The target was the UPF0102 protein GXZ86_02520 from Eubacteriales.

Target sequence: MKKSYEKGLQGEQIAAQYLEAIGYKILKTRYRIIGGEIDLIVKDGDVTCFVEVKYRPDARLGDALDAITEKKLARIAYAKKVWLQEHPATKTRTDIVEITRAGVRLLKGE

Starting sequence of the 80-residue minibinder: MSEDREARVGVKQDGDQYLVFVERYTEDGRPEIWMRHYSPDPDKPPPSSSSALRVGREPPEDVPEEVRELYEEAIEEFLQ

Backbone model:
Amino acid sequence: MKKSYEKGLQGEQIAAQYLEAIGYKILKTRYRIIGGEIDLIVKDGDVTCFVEVKYRPDARLGDALDAITEKKLARIAYAKKVWLQEHPATKTRTDIVEITRAGVRLLKGE
Amino acid sequence: MSEDREARVGVKQDGDQYLVFVERYTEDGRPEIWMRHYSPDPDKPPPSSSSALRVGREPPEDVPEEVRELYEEAIEEFLQ
């Protein structure tokens, strides 16, 4: 029986390893504030990327991504605002990382 | 999409660690990267960013059979 802690932390840690493999720099893992959260904040060159990590072990390559709820979108938007007040950036992007048994998918930009 | 947005397949290696990449675009033009890690030791991380990416329509001759299979699957799935 796998531990709950390993599944949760493995998702964001796995995503960070893969993003580092393609040259991103990890700025923050599990950024949490009152009213908001972001799974990963990274740099892709001069672009600050806010990353949502989805752990979908049973998904197949090419499966459609689940929609993000309006409530979660609002929490992410607030956390981005707070981060950028402290860490100004001229270029930003939101990326999604999906982790499956078949591989890891990075979808860039909204 | 345009020819400037063609999918491509490659592999990175660091020691006995391999990462097979597919770089492509969605139908609406958003870039995406699919990545598959091969390691004979399941506890080792993927190759570092400094590893050179070898791109091509055929897998390199000097990769393990398991990596060749991943590469060929990627070609068939994404490059047709």

Nothing here was measured experimentally; all structures and binding outcomes were computational predictions.

## Mutant 1: L19E

Applied to the starting binder, L19E was predicted to be severely detrimental to binding. L19, on the binder's second strand, had rested against target Y18, and with glutamate there the complex could not be modelled reliably. The likely problem was a charge placed where an aromatic ring had enjoyed a nonpolar neighbour. The starting sequence remained the working design.

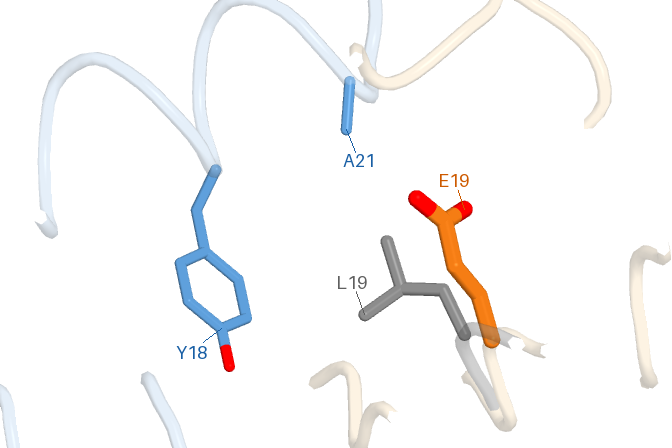
L19E laid onto the earlier pose near target Y18 and A21, with the old side chain gray, the new one orange and target residues blue. Throughout, dashed lines are the polar contacts of just the one model drawn; some don't hold up in repeat predictions, and the text doesn't count them.

## Mutant 2: K12V

With K12V present, the predicted grip on the target held about steady. On the binder's first strand, lysine had hydrogen-bonded to the backbone of target A21, which valine only grazed. Binder F21 also lost target I22, but binder M35 gained target I22 and V104, and binder H37 hydrogen-bonded to target K3. These gains may have offset the losses. The replacement was not kept.

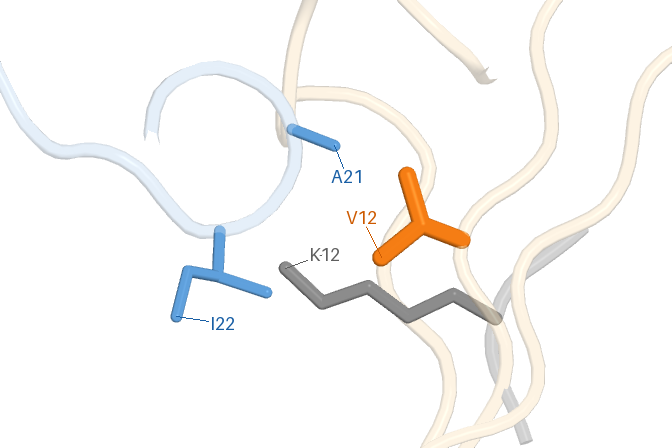
K12V beside target A21 and I22.

## Mutant 3: R30M

The computed effect of R30M was weaker binding. R30, on the binder's third strand, had lain against target L107 and E110. Methionine kept L107 but exchanged E110 for G109. Nonpolar contact alone apparently could not replace arginine, whose positive tip may have suited the nearby glutamate. R30 stayed.

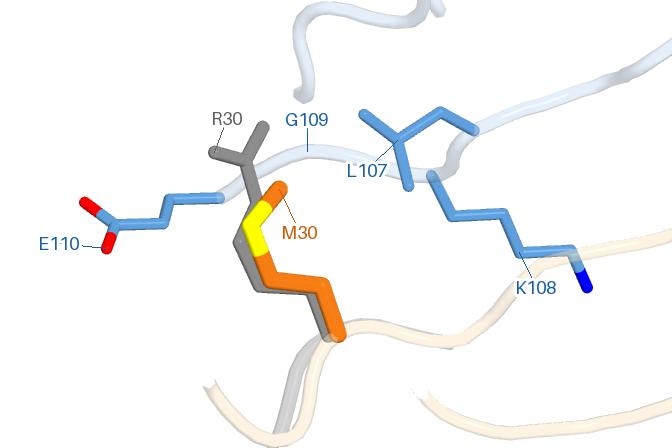
R30M beside target L107, K108, G109 and E110.

## Mutant 4: R30D

Honestly, R30D looked like a step backward in the predictions, and it was dropped. Where arginine had reached target L107 and E110, the short aspartate only brushed L107 and K108, and binder F21 lost target I22. Shorter reach and a negative charge near E110 were both plausible costs.

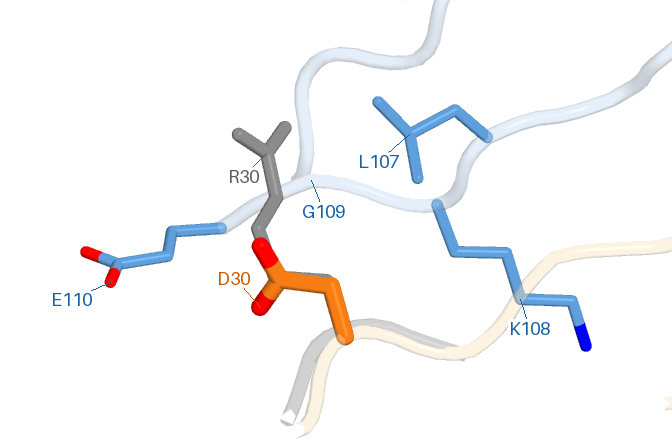
R30D with target residues L107 through E110.

## Mutant 5: P31V, S49I and S51E

Against the working design, P31V with S49I and S51E came out equivalent in predicted binding. Valine preserved proline's contact and backbone hydrogen bond with target K108. In a binder loop, S49 had skimmed the target, whereas I49 formed a backbone hydrogen bond with target A21 and leaned on I22. Position 51 made no lasting contact either way. Binder M35 gained target V104, while binder F21 lost I22. The new contacts brought no net benefit, and the set was left behind.

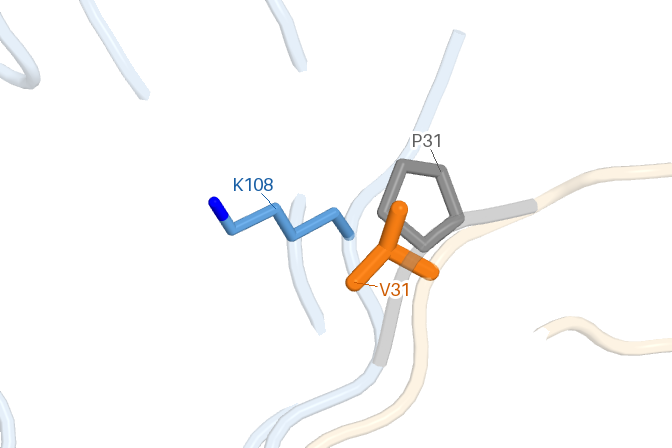
P31V beside target K108.

## Mutant 6: L19F, F21P and E32D

Applied together, L19F, F21P and E32D were predicted to be highly detrimental, and were discarded. The original residues had met target Y18, I22, and R105 with L107, respectively; the mutant had no dependable placement. Proline could have disrupted the second strand, phenylalanine could have crowded Y18, or the shorter aspartate could have strained the salt bridge to R105. These possibilities could not be separated.

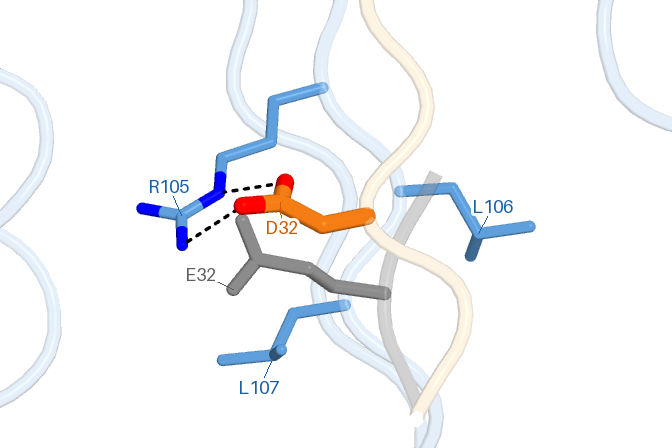
E32D with target R105, L106 and L107.

## Mutant 7: P31S

With P31S in place, the modelled hold stayed about the same. Like proline, serine touched target K108 and made the backbone hydrogen bond, although binder F21 lost target I22. A bond between backbones needs no particular side chain, which probably explained the tolerance. The working design kept proline.

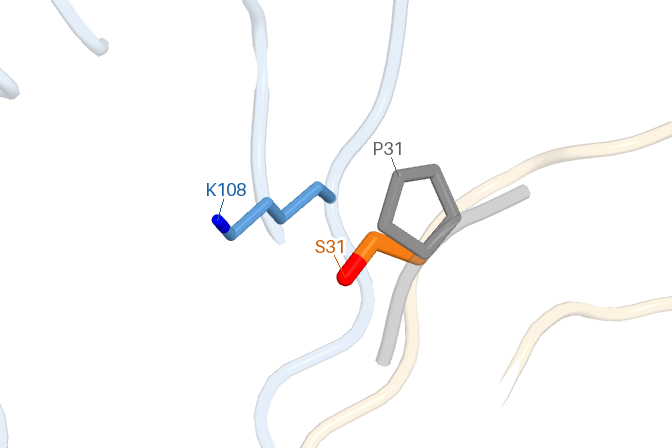
P31S next to target K108.

## Mutant 8: K12E, R30K and S49V

The expected effect of K12E, R30K and S49V was much weaker binding. E12 lost the hydrogen bond to target A21, and K30 gave up target L107, only grazing K108 and E110. Binder F21 also lost target I22. V49 gained I22 and a backbone hydrogen bond to A21, and binder P46 reached A21, but these apparently could not compensate. Lysine's charge had not preserved arginine's contacts, though no single replacement could be blamed. None was kept.

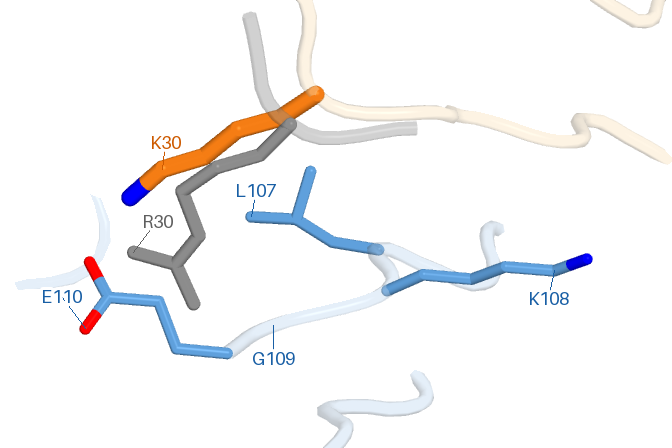
R30K beside target L107, K108, G109 and E110.

## Mutant 9: F21Y, E32L and R36M

The mutant carrying F21Y, E32L and R36M looked like a setback for predicted binding, and was set aside. Y21 left target I22, which binder M35 picked up. L32 retained target L107 but lost the salt bridge to R105, and M36 lost arginine's hydrogen bond to the backbone of target A102. Removing those polar links may have contributed.

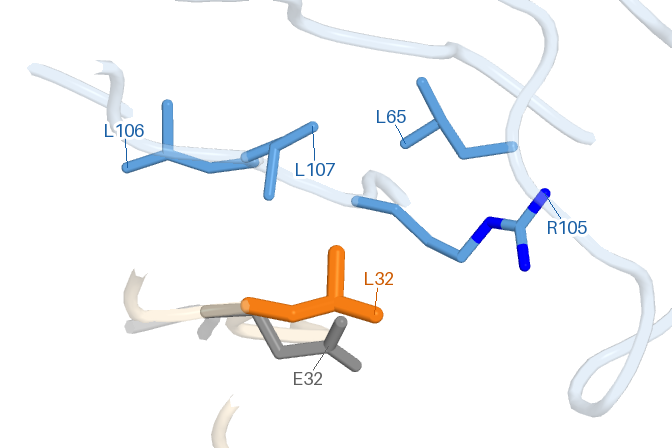
E32L among target L65, R105, L106 and L107.

## Mutant 10: F21L

Compared with the working design, F21L came out better in predicted binding. Phenylalanine had pressed against target I22; the smaller leucine scarcely reached it, and binder M35 made that contact instead. Leucine may have eased the fit, but a similar handover had occurred in mutants that did not improve, so contacts alone did not explain the gain. F21L entered the working design.

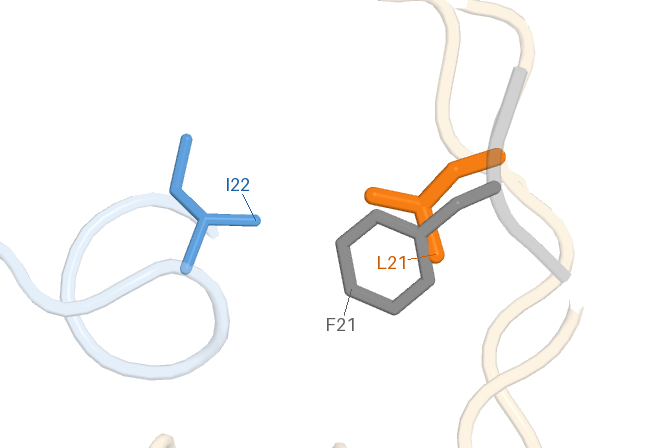
F21L beside target I22.

## Mutant 11: R24K, P42N and E77V

Added to that binder, R24K, P42N and E77V were predicted to benefit binding, and all were carried forward. Neither K24 nor N42 touched the target consistently, and of their predecessors only P42 had brushed it, at M1. On the binder's helix, V77 met target L61 as glutamate had, plausibly offering a better nonpolar partner, though its effect was not isolated. Binder W34, M35 and E73 gained target G103, V104 and L61, respectively, while binder R36 stopped resting against target A102.

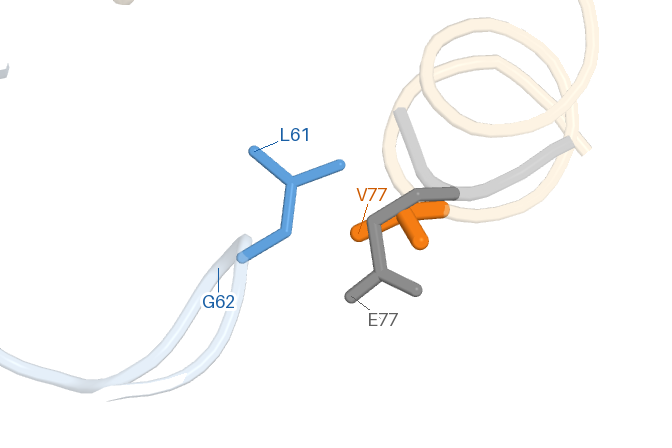
E77V beside target L61 and G62.

## Mutant 12: P47D, E73R and V77I

With P47D, E73R and V77I present, the predicted hold loosened sharply. I77 still met target L61 and D47 still only skimmed target A21, but R73 lost L61. Binder R36 also left L61, and binder K12 lost its hydrogen bond to A21, although binder P45 gained target Q17. Thinner coverage of L61 may have been part of the cost. The set was rejected.

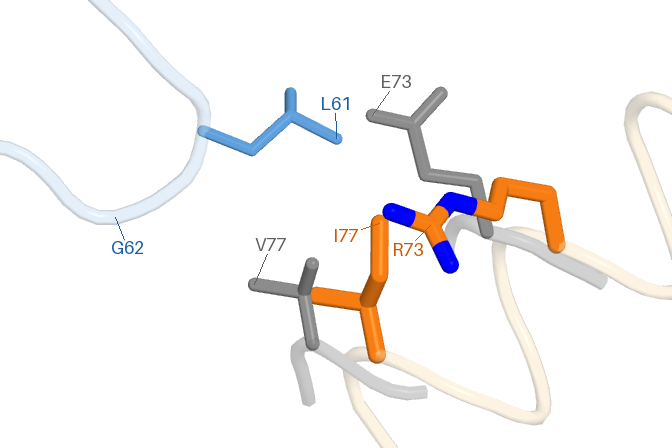
V77I and E73R with target L61 and G62.

## Mutant 13: R30Y, M35Q and A74G

The computed effect of R30Y, M35Q and A74G was far weaker binding, with no trustworthy model of the complex. R30 had contacted target L107 and the K108 backbone, M35 had nestled among target Y18, I22 and V104, and A74 had grazed target L61. Polar glutamine probably suited methionine's hydrophobic site poorly, but losing arginine or loosening the helix with glycine could also have mattered. None was retained.

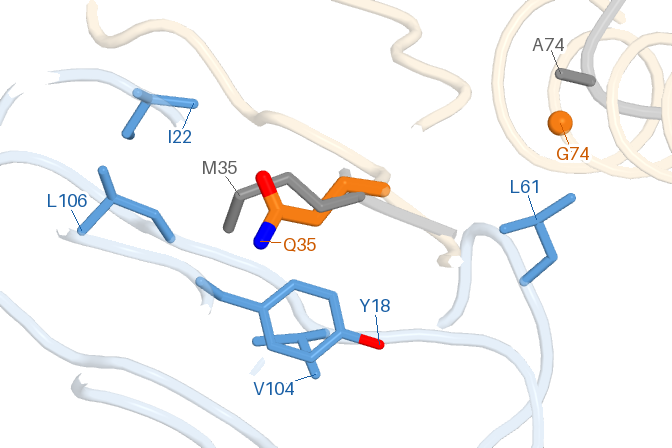
M35Q and A74G laid onto the earlier pose, with target Y18, I22, L61, V104 and L106.

## Mutant 14: E32W

Frankly, E32W looked like a step backward in modelled binding. Tryptophan still lay against target R105 and L107 but could not form glutamate's salt bridge. Binder W34, H37 and P45 gained interactions with target A102, Y18 and Y5, while binder M35 and R36 lost packing with target V104 and L61. This single replacement suggested that pairing with R105's charge mattered more than bulk. E32 stayed.

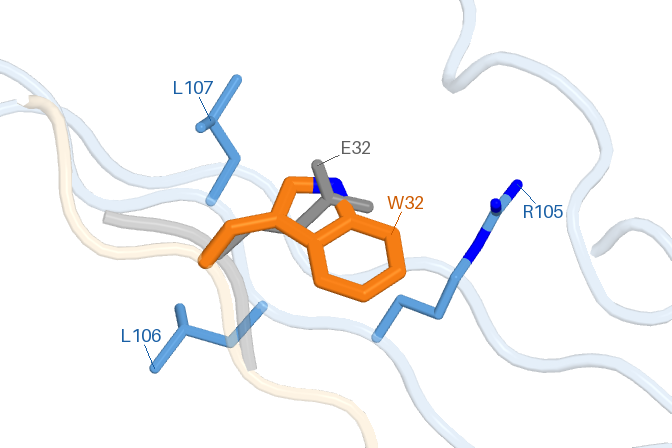
E32W beside target R105, L106 and L107.

## Mutant 15: P31D

Against the working design, P31D came out far worse in the prediction and was dropped. Proline had paired its backbone with target K108, whereas this mutant could not be placed with confidence. Since valine and serine had been tolerated earlier, losing proline seemed an insufficient explanation. Aspartate's charge or its poor fit in strands may have mattered, despite the nearby lysine.

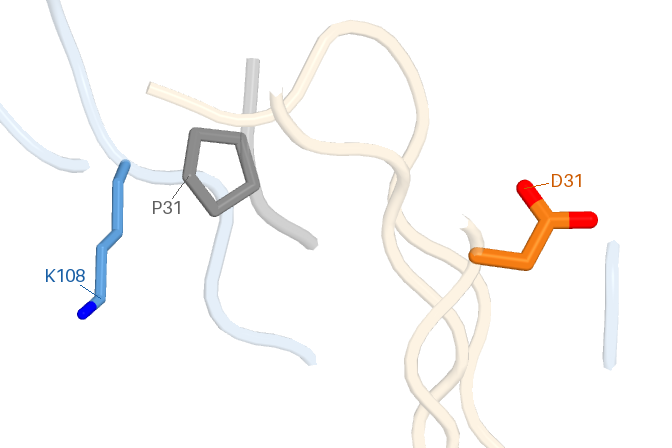
P31D laid onto the earlier pose beside target K108.

## Mutant 16: P31M

Applied to the working design, P31M was predicted to be neutral and was not adopted. Methionine preserved both the contact and the backbone hydrogen bond with target K108, supporting the idea that this position accepted varied uncharged side chains.

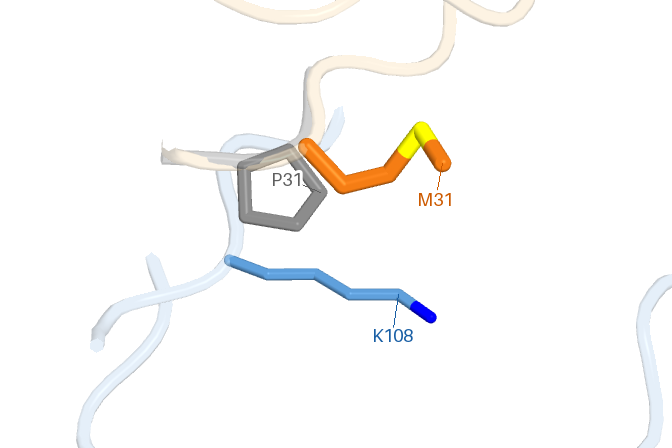
P31M next to target K108.

## Mutant 17: E32Y, M35F and S49F

With E32Y, M35F and S49F present, the modelled grip loosened greatly. Y32 lost target R105 and L107. F35 reached target I14 and still touched Y18 and V104, but lost I22 and the backbone hydrogen bond to V104. F49 shifted to target Q17. Binder K12 lost its bond to target A21, and binder R36 lost target L61 and its bond to A102, which binder W34 now made. The larger rings may together have displaced the binder, and they were not kept.

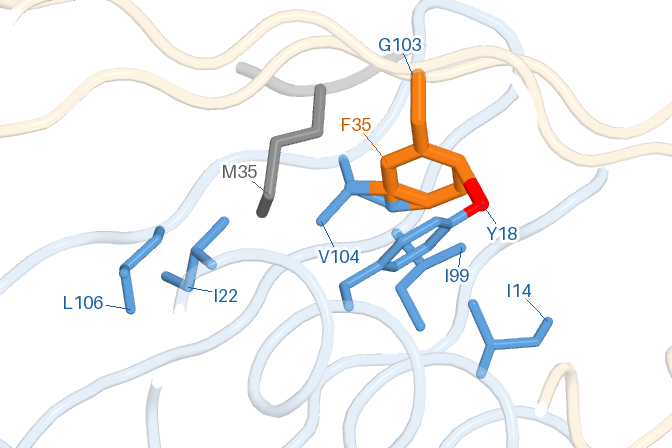
M35F among target I14, Y18, I22, I99, G103, V104 and L106.

## What the predictions favored

The best design carried F21L, R24K, P42N and E77V. It was predicted to bind better than the start, with a confidently modelled interface.

Final sequence: MSEDREARVGVKQDGDQYLVLVEKYTEDGRPEIWMRHYSPDNDKPPPSSSSALRVGREPPEDVPEEVRELYEEAIEVFLQ

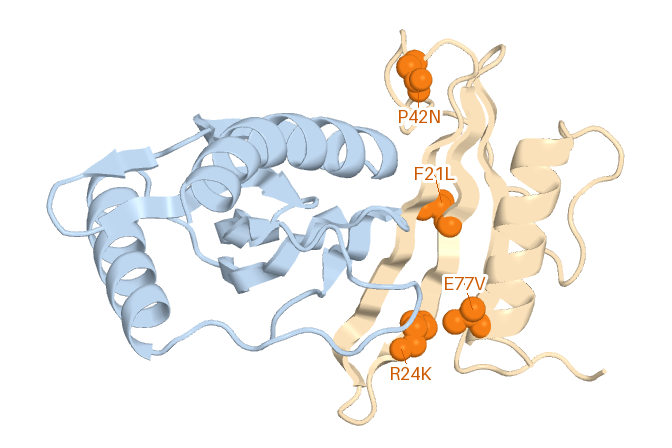
The final complex, with the target pale blue, the binder pale orange and side chains that differ from the start as orange spheres.

The predictions favored a binder whose third strand paired with the target's, through backbone hydrogen bonds from P31, I33 and M35 to target K108, L106 and V104. They preferred arginine at binder position 30 beside target L107, and glutamate at 32 opposite target R105. Binder K12 and R36 added hydrogen bonds to the target's backbone, although K12 could give way to valine without evident cost.

Around that strand, the predictions favored nonpolar side chains of moderate size: binder L19 against target Y18, flexible M35 among target Y18, I22 and V104, and leucine over phenylalanine at binder position 21. Target L61 was covered by binder W34, R36, E73, V77 and F78.

They disfavored acidic replacements at binder positions 19, 30 and 31, and loss of the salt bridge at 32. Less certainly, because these came only in combinations, they also argued against glutamine or phenylalanine at 35, proline at 21 and arginine at 73.